# Greasy Strand, Charged Rim: Teaching a Nanobody to Read a Mixed Surface

The chemical problem here is a surface that asks for two things at once. Our target, a DUF3293 domain-containing protein from Polynucleobacter, offers a nonpolar strand region, with Y85, F87 and L102 close together and L15 nearby. Around it sit charges: K43, K72 and E75 on helices, D23 and K100 on strands. A binder has to cover the greasy part without stranding the charged part.

Our binder is a nanobody, a single antibody domain that makes contact mainly through three loops, CDR1, CDR2 and CDR3. The structures are computed models, and every verdict on binding comes from a score predicted for the interface, not from an experiment. Whether any of these designs really binds is unknown. Residues are numbered sequentially along each chain as shown.

Target sequence: MNFQRIYQKAHYSVLVPSVSGQDIELGFRIDESNQQIEELLTKHQRSTACFITASNPNGQRIDEQKNEARMKELETFIQEKQLPYYFGQGGDPKGAWIEKSLLVVGIELGDADQLARHFEQNAIVWLQRGLAPALRWYI

Starting nanobody: QVQLQESGGGLVQAGGSLRLSCAASGSISSLYIMTWYRQAPGKQREWVATMFGAVTTDYASSVEGRFTLSRDNAKNTVYLQMNSLKPEDTAVYYCNLLTWSGSYWGQGTQVTVSS

Here is the predicted structure of the unmutated complex.
Amino acid sequence: MNFQRIYQKAHYSVLVPSVSGQDIELGFRIDESNQQIEELLTKHQRSTACFITASNPNGQRIDEQKNEARMKELETFIQEKQLPYYFGQGGDPKGAWIEKSLLVVGIELGDADQLARHFEQNAIVWLQRGLAPALRWYI
Amino acid sequence: QVQLQESGGGLVQAGGSLRLSCAASGSISSLYIMTWYRQAPGKQREWVATMFGAVTTDYASSVEGRFTLSRDNAKNTVYLQMNSLKPEDTAVYYCNLLTWSGSYWGQGTQVTVSS
């Protein structure tokens, strides 16, 4: 399976609460600059974020109950680090697959790497102020 | 389906305190994000404070140091403690709950601060 091609073409999004009363779906793509991401980082006075899931280790689907347990473990880590987060998803542009994810704002790169390896993820999306979203690989 | 109920609003003199509650009813699982907004007559709704999970909080600069979020996990309730209230804090206060399944809004509670 060519994960580089799959992840490069995926659509990533997060839900951001809005004063208008409608949540904003903040969509982003790998290697495409995104002003809404810049604004979100600025709002939190942070320069980095990671978009990560604990689901489907090694890029292999597992049953949903196991994925829920893995996501709950990830949520516990994020709360322990006291970092802002947003609910998100990554998926096929045509809807063939969708994977729950979290955008974790202000996480240190070393912690993001540790989480990715712990949850056996092939890659995360790494966000930095001034740079387009980038894949960071562990395989 | 989730329903939100704000409470704790009222009339208070400047310098006083109020505690707002936002209680969620219905079946909600796991992680959620609770946000308070407010809207004064003739003004745009503005962000007040957000609670990310049980401990992480973020405040608008106009309320930081005066307002404090807290949470009662057993009651699925988030509190906004408002101290040192000013007439400019007069508004309808709304809570928003964001979950994996989407967002929900309360109907609001009126806070009036007299000089």
């Amino acid at each position: 399976m060519n994960f580089q091609r799959i992840y490069q073409k995926a659509h990533y999004s997060v839900l951001v609460p809005s004063v208008s009363g409608q949540d904003i779906e903040l969509g982003f793509r790998i290697d495409e600059s995104n002003q809404q991401i810049e604004e979100l980082l600025t709002k939190h006075q942070r320069s980095t974020a990671c978009f990560i899931t604990a689901s489907n280790p090694n890029g292999q689907r597992i049953d949903e109950q196991k994925n829920e347990a893995r996501m709950k473990e990830l949520e516990t880590f994020i709360q322990e680090k006291q970092l802002p987060y947003y609910f998100g998803q990554g998926g096929d542009p045509k809807g063939a697959w969708i994977e729950k994810s979290l955008l974790v704002v202000g996480i240190e790169l070393g912690d993001a790497d540790q989480l990715a390896r712990h949850f056996e993820q092939n890659a995360i999306v790494w966000l930095q102020r001034g740079l387009a979203p980038a894949l960071r690989w562990y395989i | 389906q989730v329903q939100l109920q704000e409470s704790g609003g009222g009339l208070v003199q400047a310098g006083g305190s109020l505690r707002l509650s936002c209680a969620a009813s219905g079946s909600i699982s796991s992680l959620y994000i609770m946000t308070w907004y407010r809207q004064a007559p003739g003004k745009q709704r503005e962000w007040v404070a957000t609670m990310f999970g049980a401990v992480t909080t973020d405040y608008a600069s106009s309320v930081e140091g005066r307002f404090t979020l807290s949470r009662d996990n057993a009651k699925n309730t988030v509190y906004l403690q408002m101290n040192s209230l000013k007439p400019e804090d007069t508004a309808v206060y709304y809570c928003n709950l964001l979950t994996w399944s989407g967002s929900y809004w309360g109907q609001g509670t009126q806070v009036t601060v007299s000089s």

In the starting model, binder L31 and I33 in CDR1 cover target Y85 and F87. F52 in CDR2 reaches H44, P84, Y85 and Y86, while D58 forms a salt bridge with K43. In CDR3, L98 meets L15, P17 and F87, and W100 sits among M71, F87, K100, S101 and L102. This is the first template. Each candidate changes the current template, and we ask whether it should replace it.

## 1. F52L

The first candidate makes one change in CDR2, F52L, and its predicted affinity is essentially unchanged. The template stays. F52 touches target H44, P84, Y85 and Y86; L52 keeps only Y86. Nearby, binder I33 trades Y85 for Y86, and L98 gains a contact with D23. Leucine is smaller than phenylalanine but still nonpolar, which may be why the thinner contact costs so little.

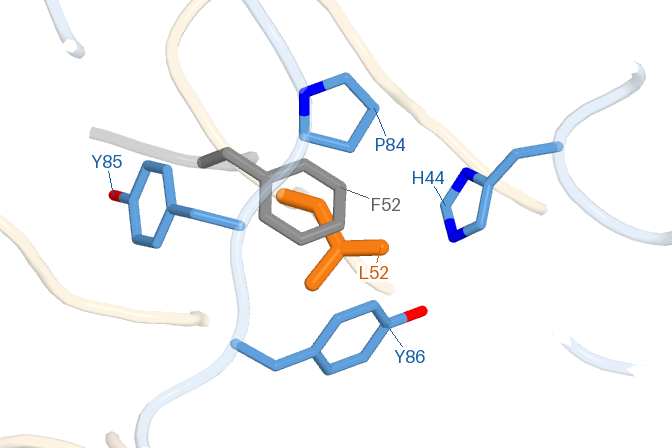
Close-up of F52L, with the old side chain in gray, the new one in orange and target residues H44, P84, Y85 and Y86 in blue. Dashes in these pictures mark polar contacts in a single prediction; only those that persist from model to model count as bonds in the text.

## 2. I33G

Now CDR1, with the single change I33G. This candidate is predicted to bind far worse, so the template stays. I33 rests against target Y85 and F87, in the middle of the nonpolar strand. With G33, the model no longer settles on a trustworthy placement, so there are no new contacts to read. Glycine has no side chain to cover those aromatic residues, and that loss is the likely reason.

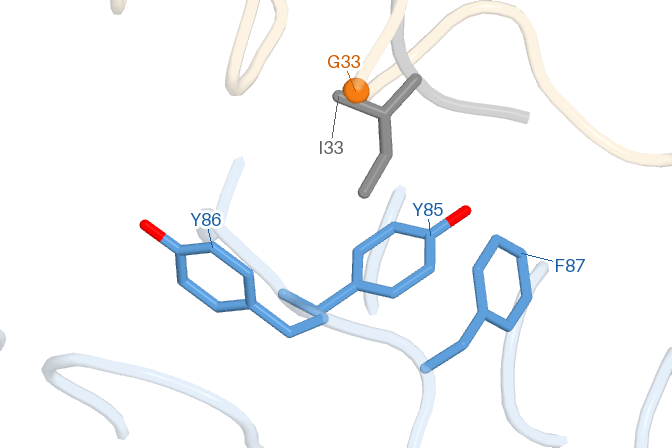
Close-up of I33G with target residues Y85, Y86 and F87.

## 3. G53H and A54R

Two neighbors in CDR2 change together: G53H and A54R. The pair is predicted to destabilize the complex severely, and we keep the template. G53 makes a hydrogen bond to target Y85 through its own backbone, while A54 has no steady contact. The new complex has no reliable model, so we can't say which change does the harm. One inference is that large side chains are hard to fit where the loop previously had almost none.

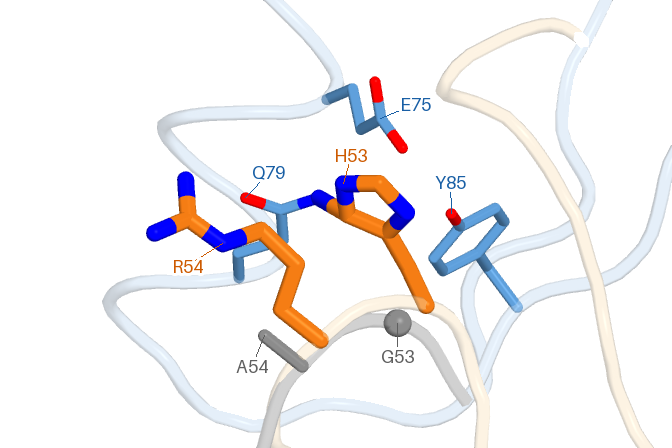
Close-up of G53H and A54R with target residues E75, Q79 and Y85.

## 4. L31F and S103E

This candidate joins L31F in CDR1 to S103E in CDR3. It is expected to be a far weaker binder, and the template is retained. L31 touches target E75, Q79, Y85, F87 and L102; S103 only grazes D23. Again the model gives no dependable placement, and the two effects can't be separated. Glutamate near D23 would set negative charge against negative charge, which may contribute.

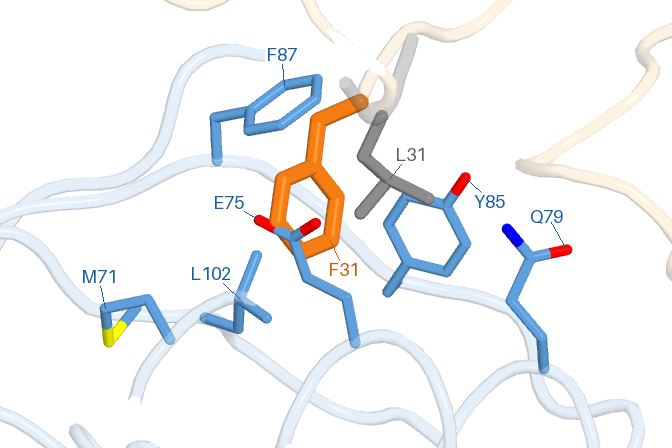
Close-up of L31F, the variant laid onto the earlier design's pose, with target residues M71, E75, Q79, Y85, F87 and L102.

## 5. L31V and D58S

Position 31 changes again, now as L31V, alongside D58S in CDR2. The candidate comes out far behind in the prediction; the template holds. V31 keeps target E75 and F87 but loses Q79, Y85 and L102. S58 gives up the salt bridge with K43 and only brushes H44. Elsewhere, binder Y32 loses its backbone hydrogen bond to Y85 and W100 loses its hydrogen bond to E75, while V55 gains Q79. Serine carries no charge to pair with K43, a plausible part of the cost, though the pair leaves the blame shared.

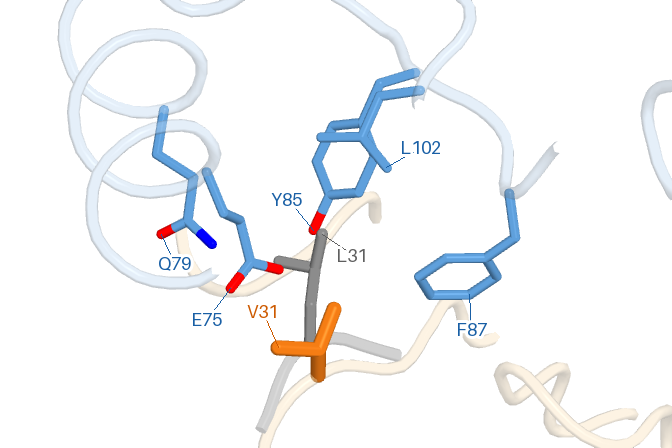
Close-up of L31V with target residues E75, Q79, Y85, F87 and L102.

## 6. S30G and W100F

Here S30G in CDR1 accompanies W100F in CDR3. Predicted affinity is higher, and this candidate becomes the template. S30 merely grazes target E75, and G30 has no steady contact. F100 keeps all of tryptophan's packing, against M71, F87, K100, S101 and L102, but gives up the hydrogen bond to E75. Perhaps the smaller aromatic ring suits this pocket better. Since the changes arrive together, neither earns the credit alone.

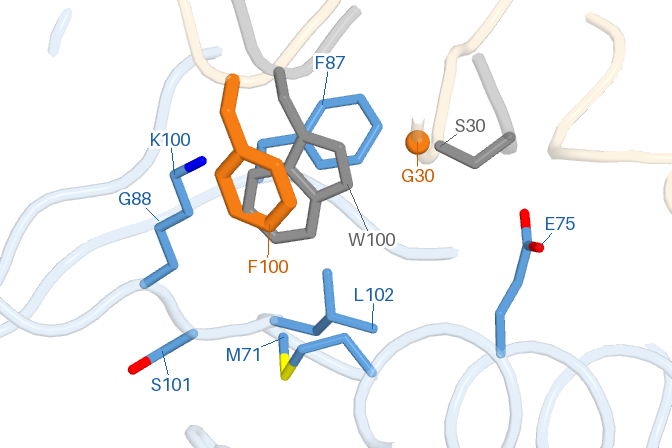
Close-up of W100F and S30G with target residues M71, E75, F87, G88, K100, S101 and L102.

## 7. L31S and L98S

Two leucines become serines: L31S in CDR1 and L98S in CDR3. The prediction calls it roughly even, so the template does not move. In the current model L31 packs against target E75, F87 and L102; S31 replaces that with a hydrogen bond to E75. L98 rests on F87, whereas S98 only skims P17 and F87. Binder A54 also gains a backbone hydrogen bond to Q79. The new polar contacts may offset the lost nonpolar ones, but the pair can't tell us how each serine would fare alone.

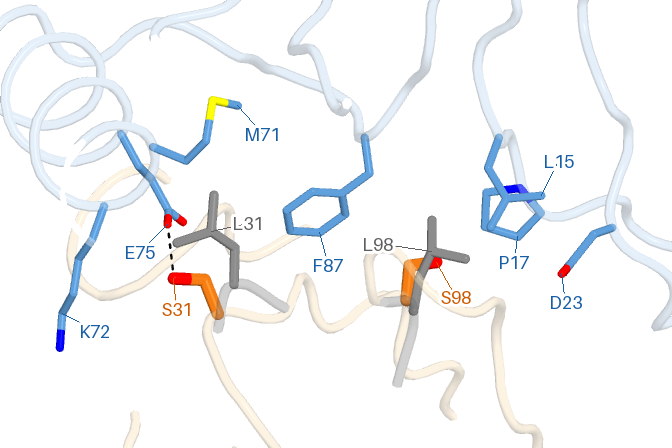
Close-up of L31S and L98S with target residues L15, P17, D23, M71, K72, E75 and F87.

## 8. G53V and G102L

Two glycines gain side chains: G53V in CDR2 and G102L in CDR3. Predicted affinity is far lower, and the template remains. G53 donates nothing from a side chain; its contact is a backbone hydrogen bond to target Y85. G102 has no steady contact. No trustworthy placement emerges for the new pair. Together with the G53H pair, this hints that position 53 has little room for a side chain, but both tests carry a second change.

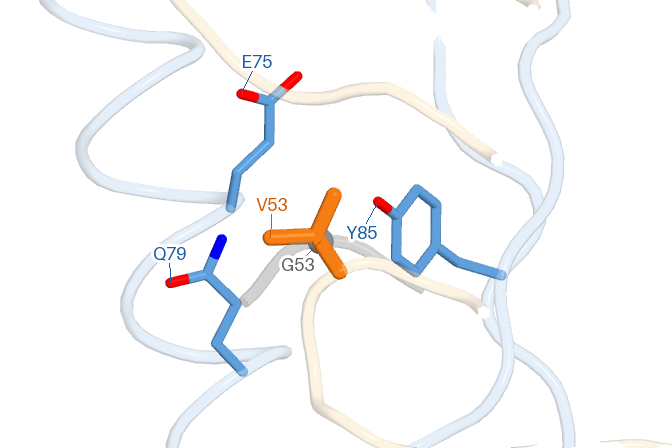
Close-up of G53V with target residues E75, Q79 and Y85.

## 9. T56V and T99S

In CDR2 we have T56V, and in CDR3, T99S. This candidate is predicted to bind better and takes over as the template. T56 lightly touches target Q82, L83 and P84; V56 packs firmly against the same three. Residue 99 just grazes F87 both before and after. Binder W47, in the framework, gains a backbone-to-backbone hydrogen bond with V19. Valine swaps threonine's hydroxyl for a methyl, which plausibly suits L83 and P84. The contacts point to position 56, but they do not isolate it.

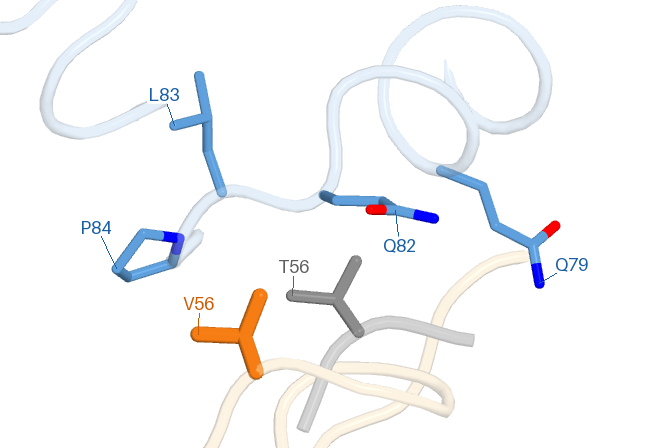
Close-up of T56V with target residues Q79, Q82, L83 and P84.

## 10. F100Y

One change in CDR3, F100Y, adds a single hydroxyl. The candidate is expected to be a far weaker binder, and the template stands. F100 packs against target M71, E75, F87, K100, S101 and L102. Y100 loses M71 and S101 as packing partners, although its side chain gains a hydrogen bond to the backbone of S101. Binder L98 also lets go of L15. The polar hydroxyl may sit poorly in this mostly packed pocket, and the new hydrogen bond evidently doesn't compensate in the prediction.

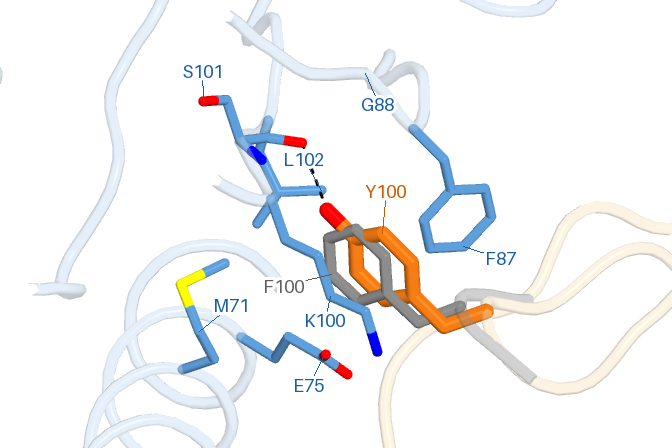
Close-up of F100Y with target residues M71, E75, F87, G88, K100, S101 and L102.

## 11. I33Y and V56D

CDR1 takes I33Y while CDR2 takes V56D. Together they are predicted to destabilize the complex strongly, so the template is unchanged. The whole binder shifts. Y33 leaves target Y85 and Y86 for L15, P17 and F87, with side-chain hydrogen bonds to the backbones of L15 and F87. D56 loses Q82, L83 and P84, and only brushes Q79 and Y85. L31 drops E75 and I78. Aspartate's charge is a poor match for the nonpolar packing valine had, one likely contributor among several.

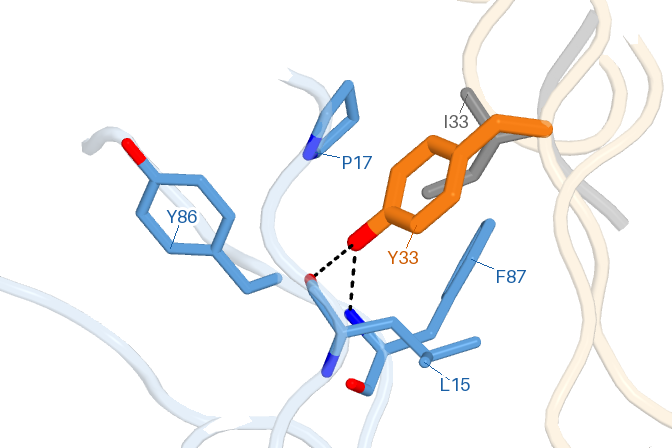
Close-up of I33Y, the old binder laid onto the new pose, with target residues L15, P17, Y86 and F87.

## 12. Y32R

A single CDR1 change, Y32R, comes out far behind in the prediction. We keep the template. Residue 32 holds its backbone hydrogen bond to target Y85 in both versions, so that contact cannot explain the drop. The listed loss is elsewhere: binder R45 no longer hydrogen-bonds to the backbone of G21. The added positive charge may be unwelcome here, but the contacts leave most of the size of the effect unexplained.

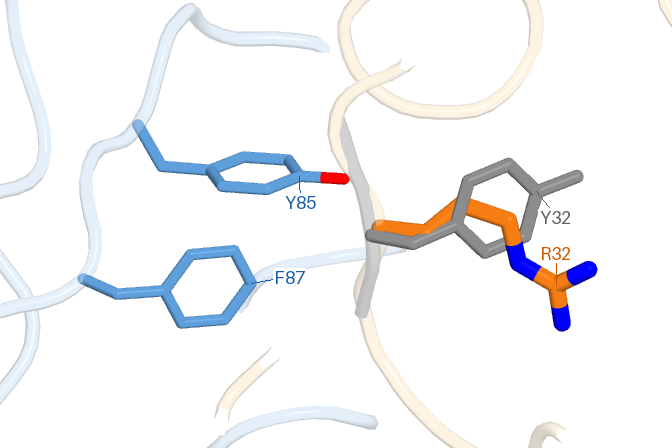
Close-up of Y32R with target residues Y85 and F87.

## 13. V56K

Back in CDR2, V56K stands alone. Predicted affinity falls sharply, and the template survives. V56 packs against target Q82, L83 and P84, while K56 keeps only P84. The binder also shifts, and D58 loses its salt bridge with K43. A charged lysine is less suited than valine to this packing, a reading that also fits the V56D pair.

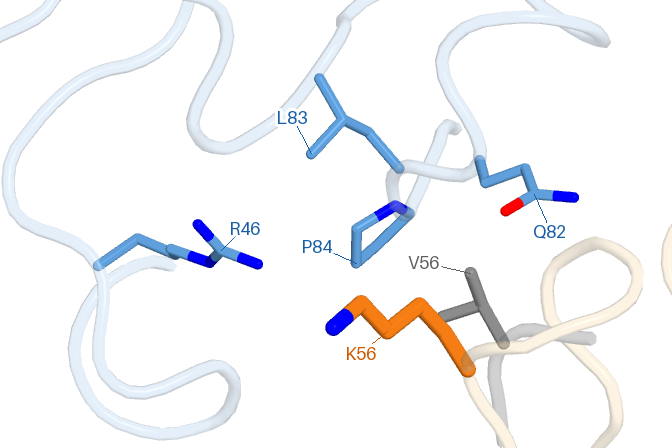
Close-up of V56K with target residues R46, Q82, L83 and P84.

## 14. L98R

In CDR3, L98R replaces a nonpolar side chain with a positively charged one. It is predicted to stabilize the complex, and it becomes the template. L98 packs against target L15 and F87. R98 keeps F87, gives up L15, and gains a salt bridge with D23. Nearby, binder Y37 reaches S20, W105 reaches G21, and R45 moves its hydrogen bond from the backbone of G21 to that of S20. Pairing opposite charges at D23 is the likely benefit.

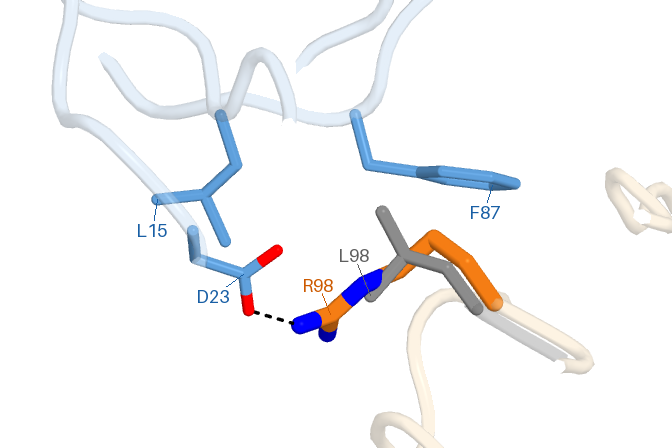
Close-up of L98R with target residues L15, D23 and F87.

## 15. L31I and I33L

Two CDR1 residues change, L31I and I33L. This candidate is predicted to bind far worse; the template stays put. L31 packs against target E75, I78, Q79, Y85, F87 and L102, with a backbone hydrogen bond to E75. I31 loses that bond along with I78, Q79 and Y85, and picks up K72. L33 still covers Y85 and F87. Binder Y32 loses its backbone hydrogen bond to Y85, and F100 loses E75. Leucine and isoleucine contain the same atoms, so side-chain shape, rather than greasiness, probably matters here.

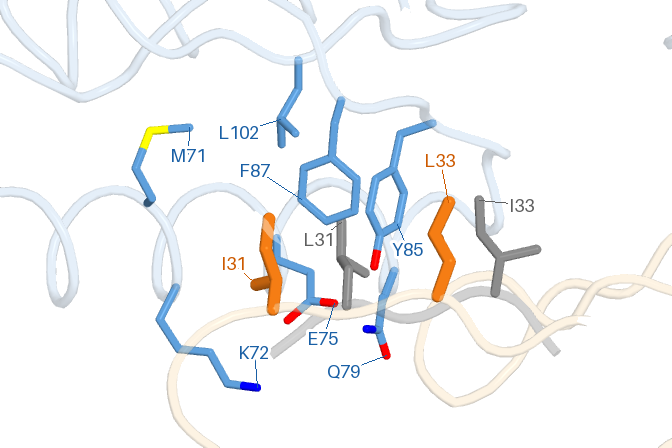
Close-up of L31I and I33L with target residues M71, K72, E75, Q79, Y85, F87 and L102.

## 16. R98K

The change R98K keeps the positive charge in CDR3 but alters its carrier. The candidate is predicted to bind worse, and the template is kept. K98 still forms the salt bridge with target D23 and still packs against F87. What disappears is around it: Y37's contact with S20, R45's hydrogen bond to the S20 backbone, and W105's contact with G21. Charge alone therefore seems insufficient; losing these neighboring contacts may account for the difference.

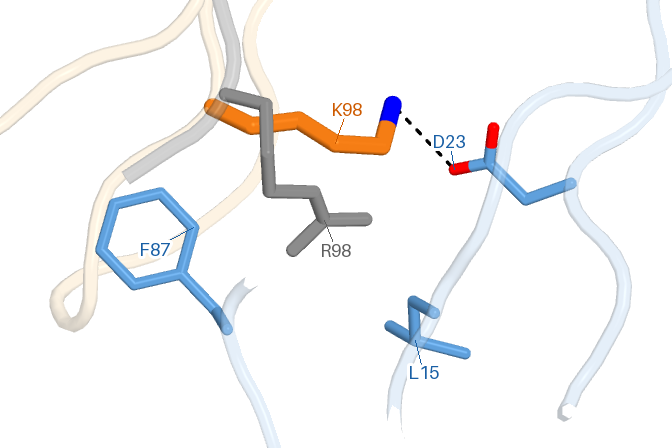
Close-up of R98K with target residues L15, D23 and F87.

## 17. L31A and S99R

CDR1 receives L31A and CDR3 receives S99R. Predicted affinity is far lower, leaving the template in place. A31 keeps the backbone hydrogen bond to target E75 and still meets Q79, Y85 and F87, but loses I78 and L102. R99 grazes F87 just as S99 does. Alanine's smaller side chain covers less nonpolar surface, a probable part of the loss, though the added arginine can't be cleared.

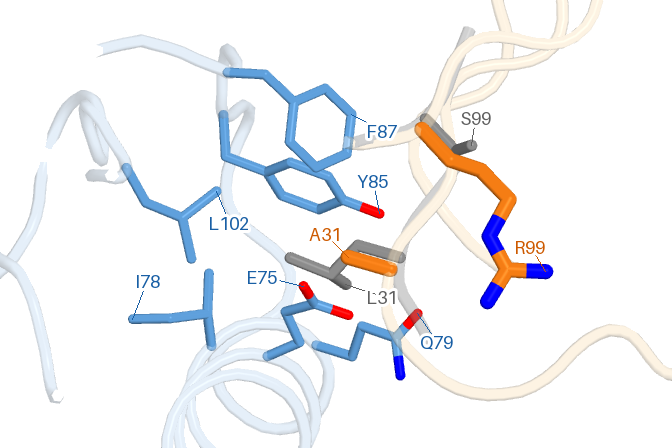
Close-up of L31A and S99R with target residues E75, I78, Q79, Y85, F87 and L102.

## 18. Y32L

Position 32 returns with Y32L. The prediction barely distinguishes this candidate from the template, which stays. L32 preserves the backbone hydrogen bond to target Y85. Binder R98 gives up F87 for P17 and adds a side-chain hydrogen bond to the backbone of G21, while Y37 gains V19. An uncharged leucine seems tolerable where arginine was not, consistent with charge being the problem.

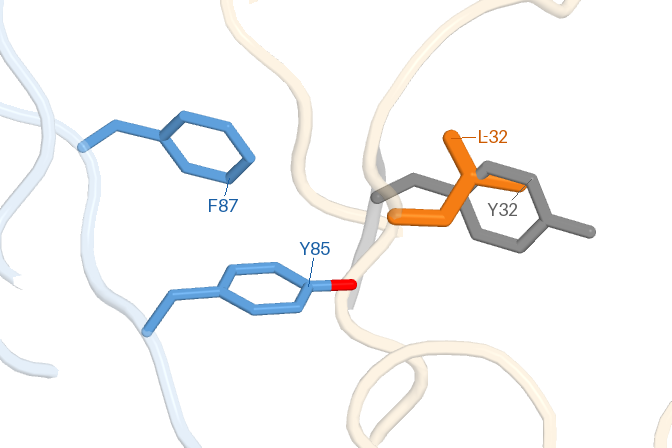
Close-up of Y32L with target residues Y85 and F87.

## The design that remains

The overall best is the template set by L98R. It carries S30G, T56V, L98R, T99S and W100F, and its predicted affinity is far higher than the starting design's.

Best design: QVQLQESGGGLVQAGGSLRLSCAASGSISGLYIMTWYRQAPGKQREWVATMFGAVVTDYASSVEGRFTLSRDNAKNTVYLQMNSLKPEDTAVYYCNLRSFSGSYWGQGTQVTVSS

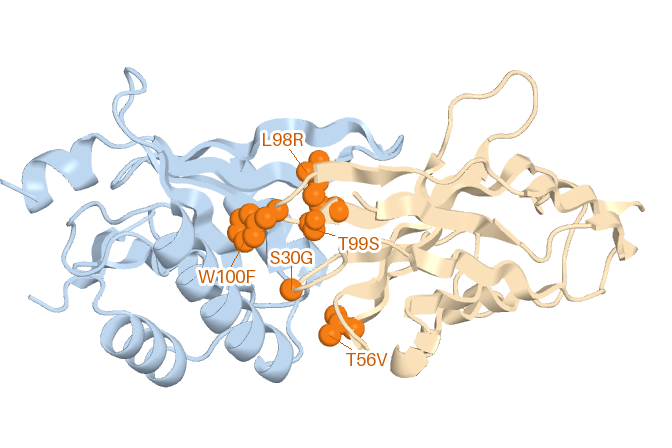
The whole final complex, with the target in pale blue, the binder in pale orange and the side chains that differ from the start as orange spheres.

## What this target wants from a binder

The predictions favor a nonpolar core with charges placed at its edge. Over target Y85 and F87, they favor isoleucine at binder position 33: removing its side chain is costly, and the tyrosine and leucine versions also fall far behind, though each comes with another change. Leucine at 31 makes the broadest contacts. Phenylalanine, valine, isoleucine and alanine there all belong to much weaker pairs, while serine, paired with L98S in an earlier template, comes out even. So leucine is favored, not proven essential.

Near M71, F87 and L102, position 100 favors phenylalanine. Tyrosine is clearly disfavored; the gain over tryptophan is shared with S30G. Position 56, facing L83 and P84, favors valine. Lysine fails there alone, and aspartate fails in company. Position 52 accepts phenylalanine or leucine about equally.

For charge, the predictions favor arginine at 98, facing D23, over both leucine and lysine. Keeping D58 opposite K43 looks sensible, although its removal was tested only alongside L31V. Position 32 tolerates tyrosine or leucine, but not arginine.

Finally, the predictions favor leaving G53 as glycine, since both pairs that add a side chain there lose a dependable model. The broader lesson is to place charge where the target offers an opposite partner, keep it off the nonpolar contacts, and remember that a new hydrogen bond or salt bridge does not by itself ensure a better prediction.